Single-residue variants of a nanobody designed against a cyanobacterial HicB-like protein

The target was a protein from Cyanobacteriota containing a HicB-like domain, of the kind found in the antitoxins of toxin-antitoxin systems. The modelled binding site combined a helical surface bearing both aliphatic and acidic side chains with neighboring strands and loops.

Target sequence: MKLHYTIVMQWSNEDRCYLVHLPDFPTQQFHTHGDTYEEALNNAQEVLELLLQEYQEEGKPLPQPKPLEHPLKLA

Starting binder, a nanobody (VHH) of 119 residues: EVQLVESGGGVVQPGRSLRLSCAASGFTIRFYYMSWVRQAPGKGLEWIGDIGLLGDTDYNPSLKSLVTISRDDSTNTLYLQMNSLRAEDTAIYYCAKGPLIDHSYLTLWGKGTLVTVSS

Predicted starting complex, target first:
């Protein structure tokens, strides 16, 4: 995977799991979930692969990752 | 191969209940919003409802009291429970999903299963 997409995992007290958000991709409040950090991350990676395949199959340009906006401060 | 296969249709008397199944293969059902849609003879498509990633359901308001959508991730299967069936519920019932990038439309459909409500 050549692009560095953001994965956000956030515990939900209501759902009793980690919700996964992929903020570089539009349309959904969250894209997957998991009961543990490891499960949520594995699911996130699998969903990312599926998303990239769908963009290619539909001929749509991939969303560009939004990097951290804090530039490094050099001395 | 990616596919959806509905089953459980048939002839049923008015007032009875019926559960339809939709077996998914070639993809993992839990990553997608999954939908049920029906088409009565000579009519357009009618959305029944969908089930979201956490098992949350949303239904056509006119059918909400009569239907329940559920999902079994361990068997990769979607279900439609229908109660108090009426003659107007006679239709071909489809399960379907849309792409991950936009769940507002449906691109993969099963072949459908016919439900006939007749005395």
């Amino acid at each position: 995977m050549k692009l560095h997409y953001t994965i956000v995992m956030q515990w939900s007290n209501e759902d009793r799991c980690y919700l996964v958000h992929l903020p570089d991709f539009p349309t959904q409040q969250f894209h997957t979930h998991g009961d543990t950090y490891e499960e949520a991350l594995n699911n996130a990676q699998e969903v990312l692969e599926l998303l990239l395949q769908e963009y290619q199959e539909e001929g749509k340009p991939l969303p560009q990752p939004k990097p951290l906006e804090h530039p490094l401060k050099l001395a | 191969e990616v596919q959806l296969v509905e089953s459980g249709g048939g002839v049923v008397q008015p007032g009875r209940s019926l559960r339809l199944s939709c077996a998914a293969s070639g993809f993992t059902i839990r990553f997608y919003y999954m939908s049920w849609v029906r088409q009565a003879p000579g009519k357009g498509l009618e959305w029944i409802g969908d089930i979201g990633l956490l098992g949350d359901t949303d239904y056509n308001p006119s059918l909400k009291s009569l239907v329940t959508i559920s999902r079994d991730d361990s068997t990769n299967t979607l279900y439609l429970q229908m109660n108090s069936l009426r003659a107007e519920d006679t239709a071909i019932y489809y399960c379907a999903k849309g792409p991950l990038i936009d769940h507002s439309y449906l691109t993969l459909w099963g072949k459908g299963t016919l439900v006939t409500v007749s005395s």

Residues are numbered sequentially along each chain, without an antibody numbering scheme. All structures and binding outcomes were computed predictions, and none was measured. Each variant made one change to the baseline, meaning the best design up to that point. The starting design, which served as the initial baseline, could not be placed on the target with confidence.

Y32F, in CDR1 of the binder, had a roughly neutral influence on predicted binding. The change removed a hydroxyl group and kept the aromatic ring. Neither design had a reliable pose, so no contacts could be assigned to either residue, and the baseline kept Y32.

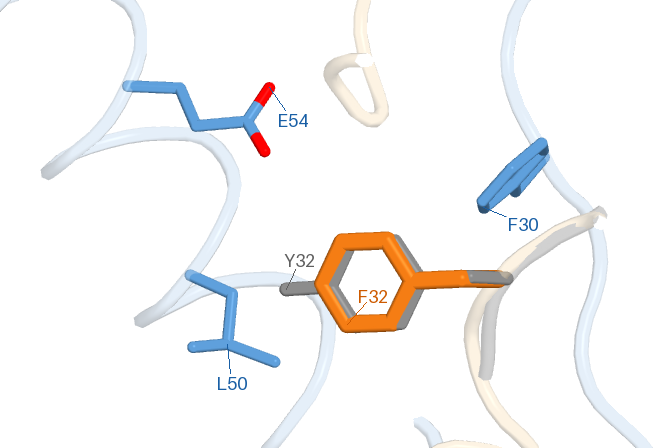
The binder change Y32F, with the old side chain in gray, the new one in orange and target residues F30, L50 and E54 in blue. Throughout, dashed lines are the polar contacts of just the one model drawn; the text goes by what most predictions agree on, which may be fewer bonds.

The F31R variant, also in CDR1, underperformed the baseline in the predictions. A hydrophobic ring gave way to a flexible, positively charged side chain. With the binder's placement uncertain before and after, the loss could not be traced to a contact, and F31 was retained.

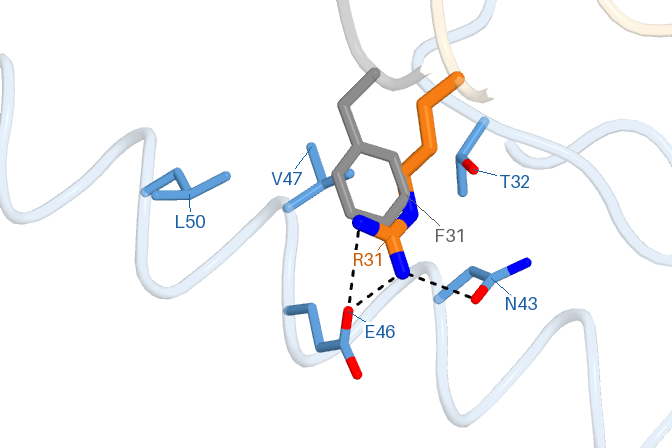
The binder change F31R, with target residues T32, N43, E46, V47 and L50.

For the L100Y variant, in CDR3, binding to the target was expected to deteriorate. Tyrosine is larger and more polar than leucine, but there was no dependable pose to show whether either property mattered. The change was dropped.

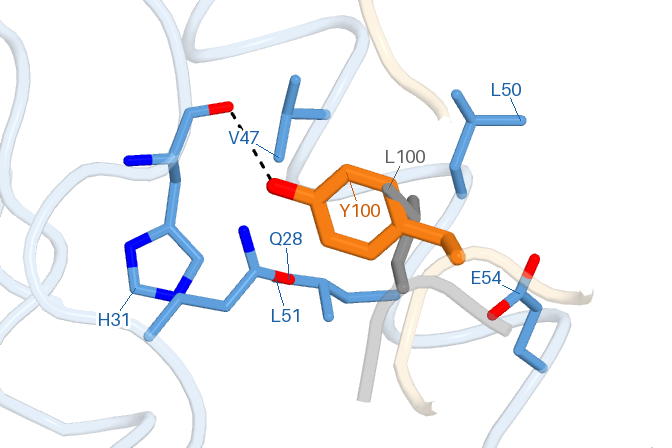
The binder change L100Y, with target residues including V47, L50, L51 and E54.

In the L54S variant, predicted recognition of the target was poorer than in the baseline. This CDR2 change exchanged a branched hydrocarbon side chain for a small polar one. The loss of nonpolar surface may have contributed, although the binding geometry remained unresolved. L54 stayed in place.

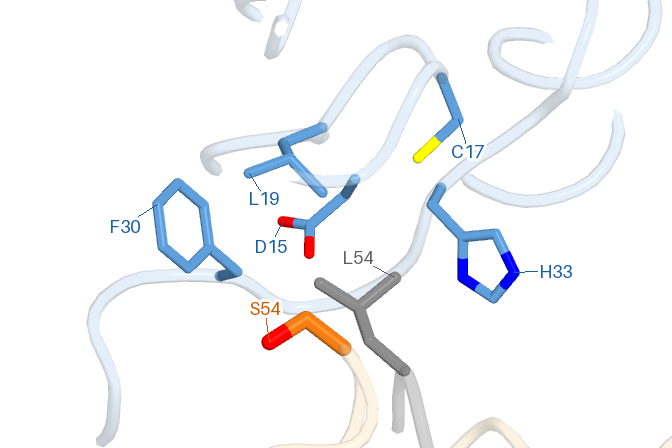
The binder change L54S, with target residues D15, C17, L19, F30 and H33.

When R30S was put into CDR1, predicted affinity for the target fell. Serine lacks the reach and positive charge of arginine, but neither model was certain enough to identify a partner for this position. The baseline kept R30.

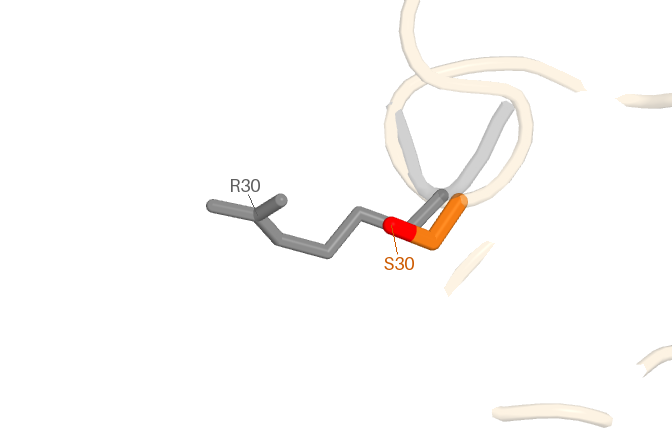
The binder change R30S, with the old binder laid onto the new pose and no target residue close enough to draw.

R30Q, at the same position, disfavored modelled binding and was set aside. Glutamine preserves much of arginine's length and can donate hydrogen bonds, but it is neutral. Together with R30S, this suggested a role for the charge, though again no trustworthy pose was available to support the inference.

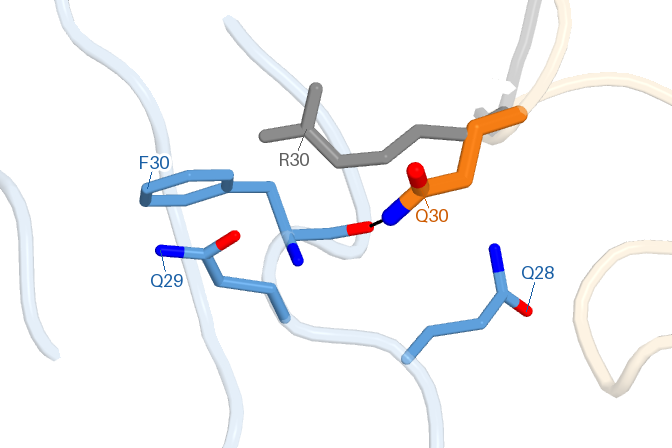
The binder change R30Q, with the old binder laid onto the new pose and target residues Q28, Q29 and F30 drawn.

The L54A variant ranked below the baseline in predicted binding and was not kept. Its contacts could not be established. Alanine shortens this CDR2 side chain without adding polarity, so the shared outcome with serine pointed tentatively to the loss of leucine's bulk.

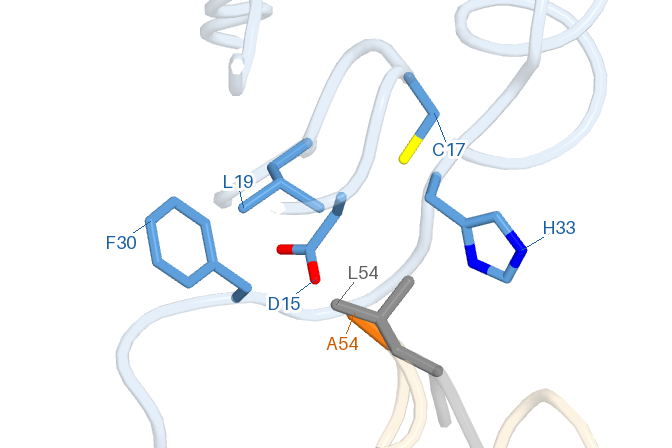
The binder change L54A, with target residues D15, C17, L19, F30 and H33.

For the L100D variant, binding was predicted to weaken. Aspartate is branched like leucine, but it is shorter, negatively charged and costly to remove from water. The complex was still too uncertain for a structural explanation, and the starting design remained the baseline.

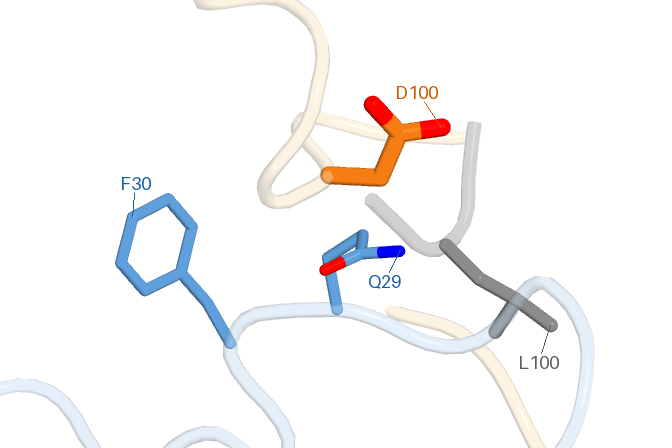
The binder change L100D, with the old binder laid onto the new pose and target residues Q29 and F30 drawn.

In the H103P variant, predicted recognition of the target was greatly improved over the baseline. Whereas the histidine design had no reliable placement, this one adopted a defined pose, with P103 of CDR3 resting against Q28 in a target loop. Proline restricts the backbone, and it may have held CDR3 in a shape suited to the site, since that contact alone seemed too modest to explain so large a gain. H103P was carried forward into the baseline.

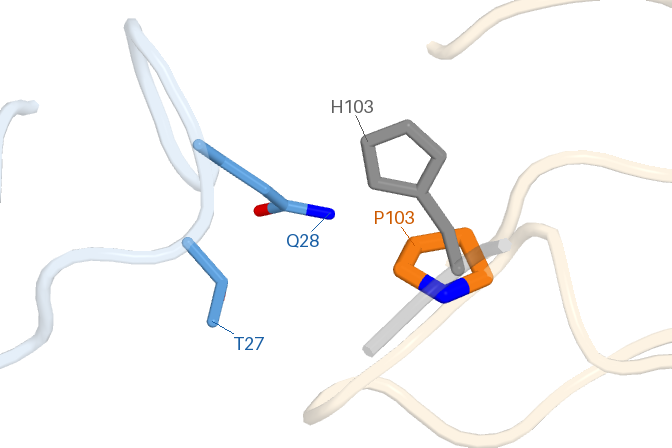
The binder change H103P, with target residues T27 and Q28.

When Y32N was introduced into this new baseline, predicted affinity fell sharply. Binder Y32 had only grazed target L50 and E54, yet with asparagine the binder could no longer be placed reliably. Such light contacts did not explain the size of the loss. Because phenylalanine had been tolerated, albeit in the starting design, the aromatic ring may have supported the binder's own loops. Y32 was retained.

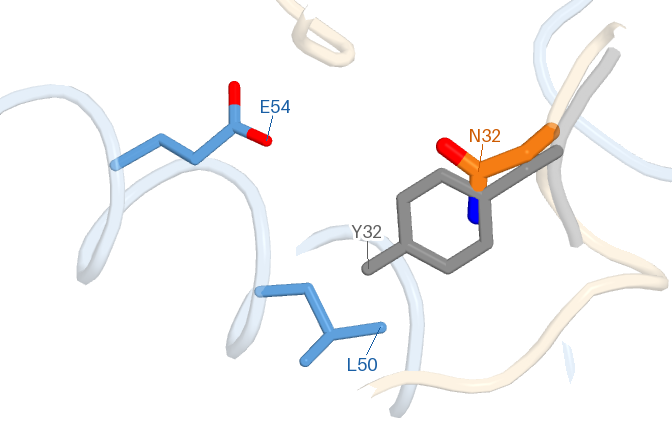
The binder change Y32N, with target residues L50 and E54.

T28P, in CDR1, favored predicted binding. The threonine had made no consistent contact with the target, while the proline lightly brushed E46 and L50 on the target helix. Nearby, binder R30 exchanged a hydrogen bond to target N43 for a salt bridge with E46, and binder F31 gained packing against target T32 and L50. In CDR2, L54 lost its contact with target L19. The benefit plausibly came from a stiffer CDR1 that presented R30 and F31 more effectively, and T28P joined H103P in the baseline.

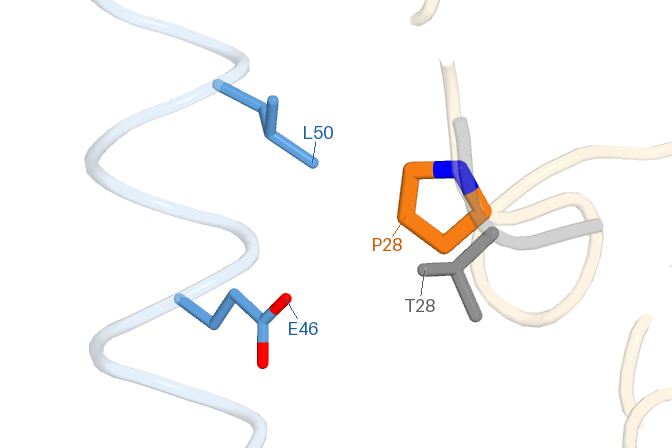
The binder change T28P, with target residues E46 and L50.

The L100F variant underperformed that baseline by a wide margin in the predictions. Binder L100 had lain against target V47, L50, L51 and E54, with a hydrogen bond from its backbone to E54. Phenylalanine kept all of these interactions, so the contacts did not account for the result. One possibility was that a rigid, flat ring fitted this largely aliphatic patch less well than leucine, which would agree with the earlier tyrosine result. The change was discarded.

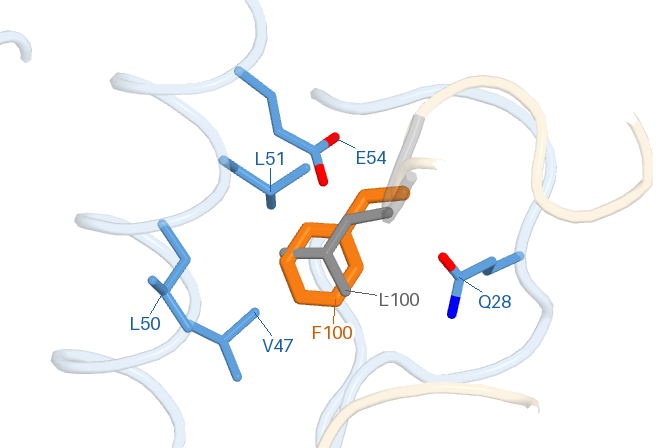
The binder change L100F, with target residues Q28, V47, L50, L51 and E54.

For the I101Y variant, in CDR3, binding was predicted to remain about the same. Isoleucine had packed against target E54 and Y55 and formed a backbone hydrogen bond to E54. Tyrosine preserved these, reached target E58 and K60, hydrogen-bonded to E58 and added a backbone hydrogen bond to T27. Elsewhere, binder L54 regained target L19, while binder L100 lost target V47. The position appeared to have room for a larger side chain, but the added contacts brought no net advantage, and I101 was kept.

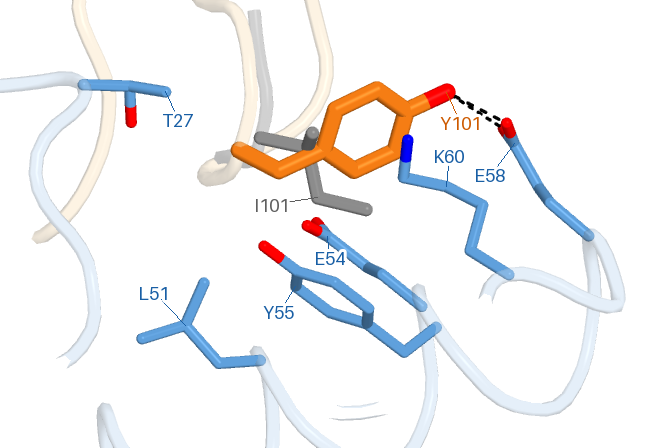
The binder change I101Y, with target residues T27, L51, E54, Y55, E58 and K60.

In the F31R variant, now made on the baseline carrying T28P and H103P, modelled recognition was far poorer. The phenylalanine had sat between strand and helix, against target T32, N43, E46, V47 and L50. Arginine still packed against N43, V47 and L50, and it formed hydrogen bonds to T32 and N43 and a salt bridge with E46. Binder L54 also gained target L19, and binder L100 lost V47. The new polar bonds probably failed to repay the cost of losing the ring and confining a charge beside nonpolar residues. F31 again stayed.

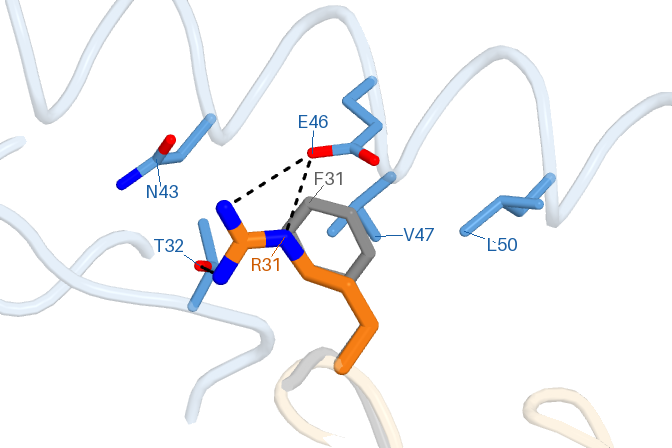
The binder change F31R, with target residues T32, N43, E46, V47 and L50.

When L54Y was put into CDR2, computed affinity dropped steeply. Leucine had contacted target D15, F30 and H33. Tyrosine kept F30 and H33 but touched L19 in place of D15, and binder P28 settled more closely against target L50. These shifts did not clearly explain the loss. As serine and alanine had also fared worse in the starting design, the position seemed to suit a nonpolar side chain of leucine's size and shape, and L54 was retained.

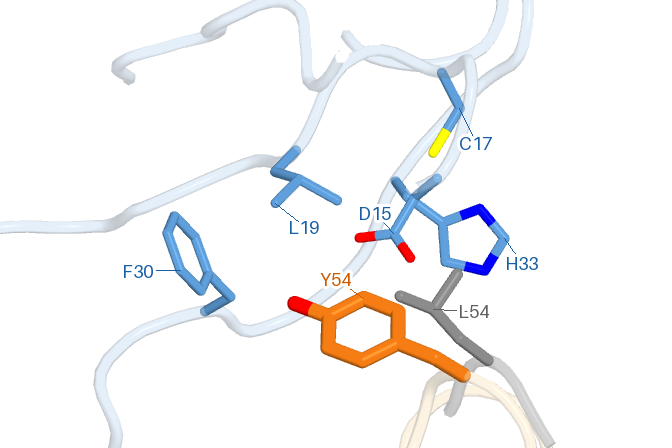
The binder change L54Y, with target residues D15, C17, L19, F30 and H33.

L100P, in CDR3, strongly disfavored predicted binding. Leucine had supplied both packing along the target helix and a backbone hydrogen bond to target E54, whereas the proline variant had no dependable pose. Proline has less reach, lacks a backbone amide hydrogen and can redirect a loop, any of which could have disrupted this arrangement. The baseline was unchanged.

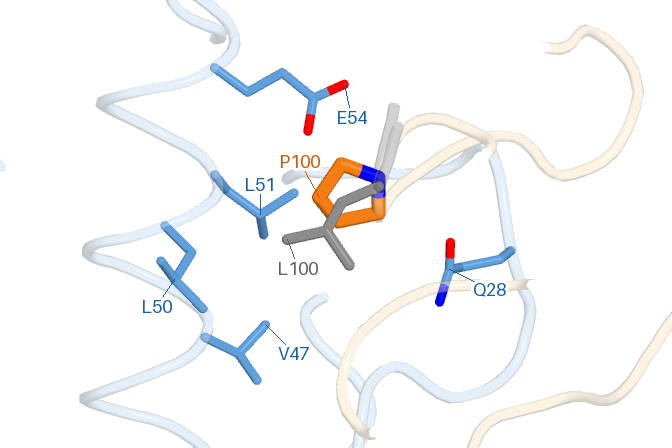
The binder change L100P, with target residues Q28, V47, L50, L51 and E54.

The L53D variant, in CDR2, fell far short of the baseline in predicted binding. Binder L53 had rested on target F30 and H31 while its backbone hydrogen-bonded to H33 in a target strand. With aspartate, the binder's position became uncertain. A short, charged side chain was presumably a poor partner for those rings, and losing the packing may also have unsettled the backbone bond. L53 was kept.

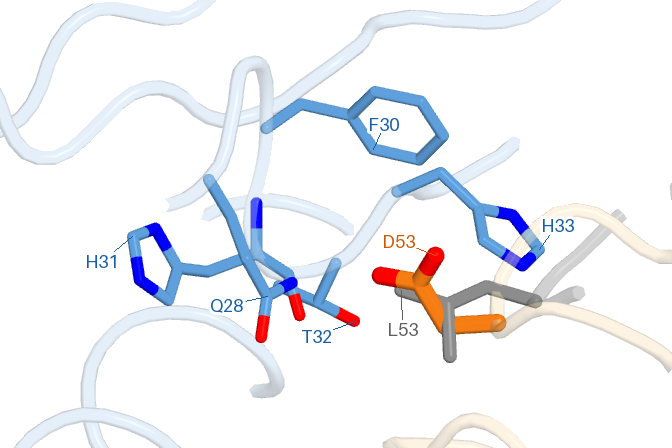
The binder change L53D, with the variant laid onto the earlier design's pose and target residues Q28, F30, H31, T32 and H33 drawn.

For the P99S variant, in CDR3, binding to the target was predicted to improve. Proline had made only glancing contact with target E54 and E58. Serine formed a hydrogen bond to E54, while neighboring binder L100 ceased to pack against that glutamate but kept its backbone bond to it. A small hydrogen-bond donor probably suited this acidic part of the helix, although added backbone freedom may also have helped. P99S was carried forward.

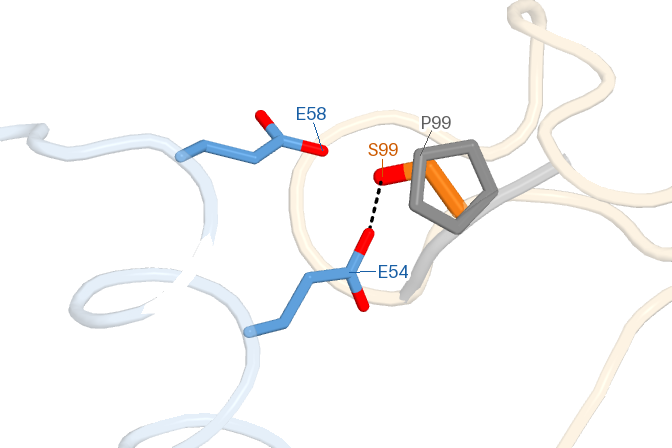
The binder change P99S, with target residues E54 and E58.

The best design overall combined T28P, P99S and H103P. It ranked far above the starting design in predicted binding, and its interface was modelled with moderate confidence.

Final binder sequence: EVQLVESGGGVVQPGRSLRLSCAASGFPIRFYYMSWVRQAPGKGLEWIGDIGLLGDTDYNPSLKSLVTISRDDSTNTLYLQMNSLRAEDTAIYYCAKGSLIDPSYLTLWGKGTLVTVSS

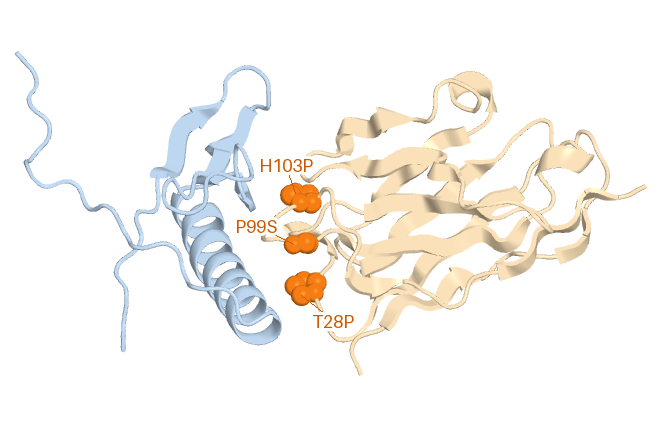
The whole final complex, with the target in pale blue, the binder in pale orange and the side chains that differ from the start as orange spheres.

Taken together, the predictions favored a binder that covered the target's nonpolar surfaces with closely fitting hydrophobic side chains. On the helix around target V47, L50 and L51, these were an aromatic F31 and an aliphatic L100. Beside target F30, H31 and H33, they were leucines at binder positions 53 and 54. Polar partners met the helix's glutamates, with a positive R30 at target E46 and a small, hydrogen-bonding S99 at target E54. The backbone at binder positions 53, 100 and 101 added hydrogen bonds to target H33, E54 and T27, respectively. Proline was preferred at binder positions 28 and 103, probably for loop shape, while an aromatic ring appeared useful at 32, and 101 accepted either isoleucine or tyrosine.

The predictions argued against placing a charge at binder positions 31, 53 or 100 in the forms tried, removing the charge at 30, shrinking or enlarging L54, and replacing L100 with an aromatic residue or proline. At the hydrophobic positions, they appeared to favor a matching size and shape over additional polar contacts.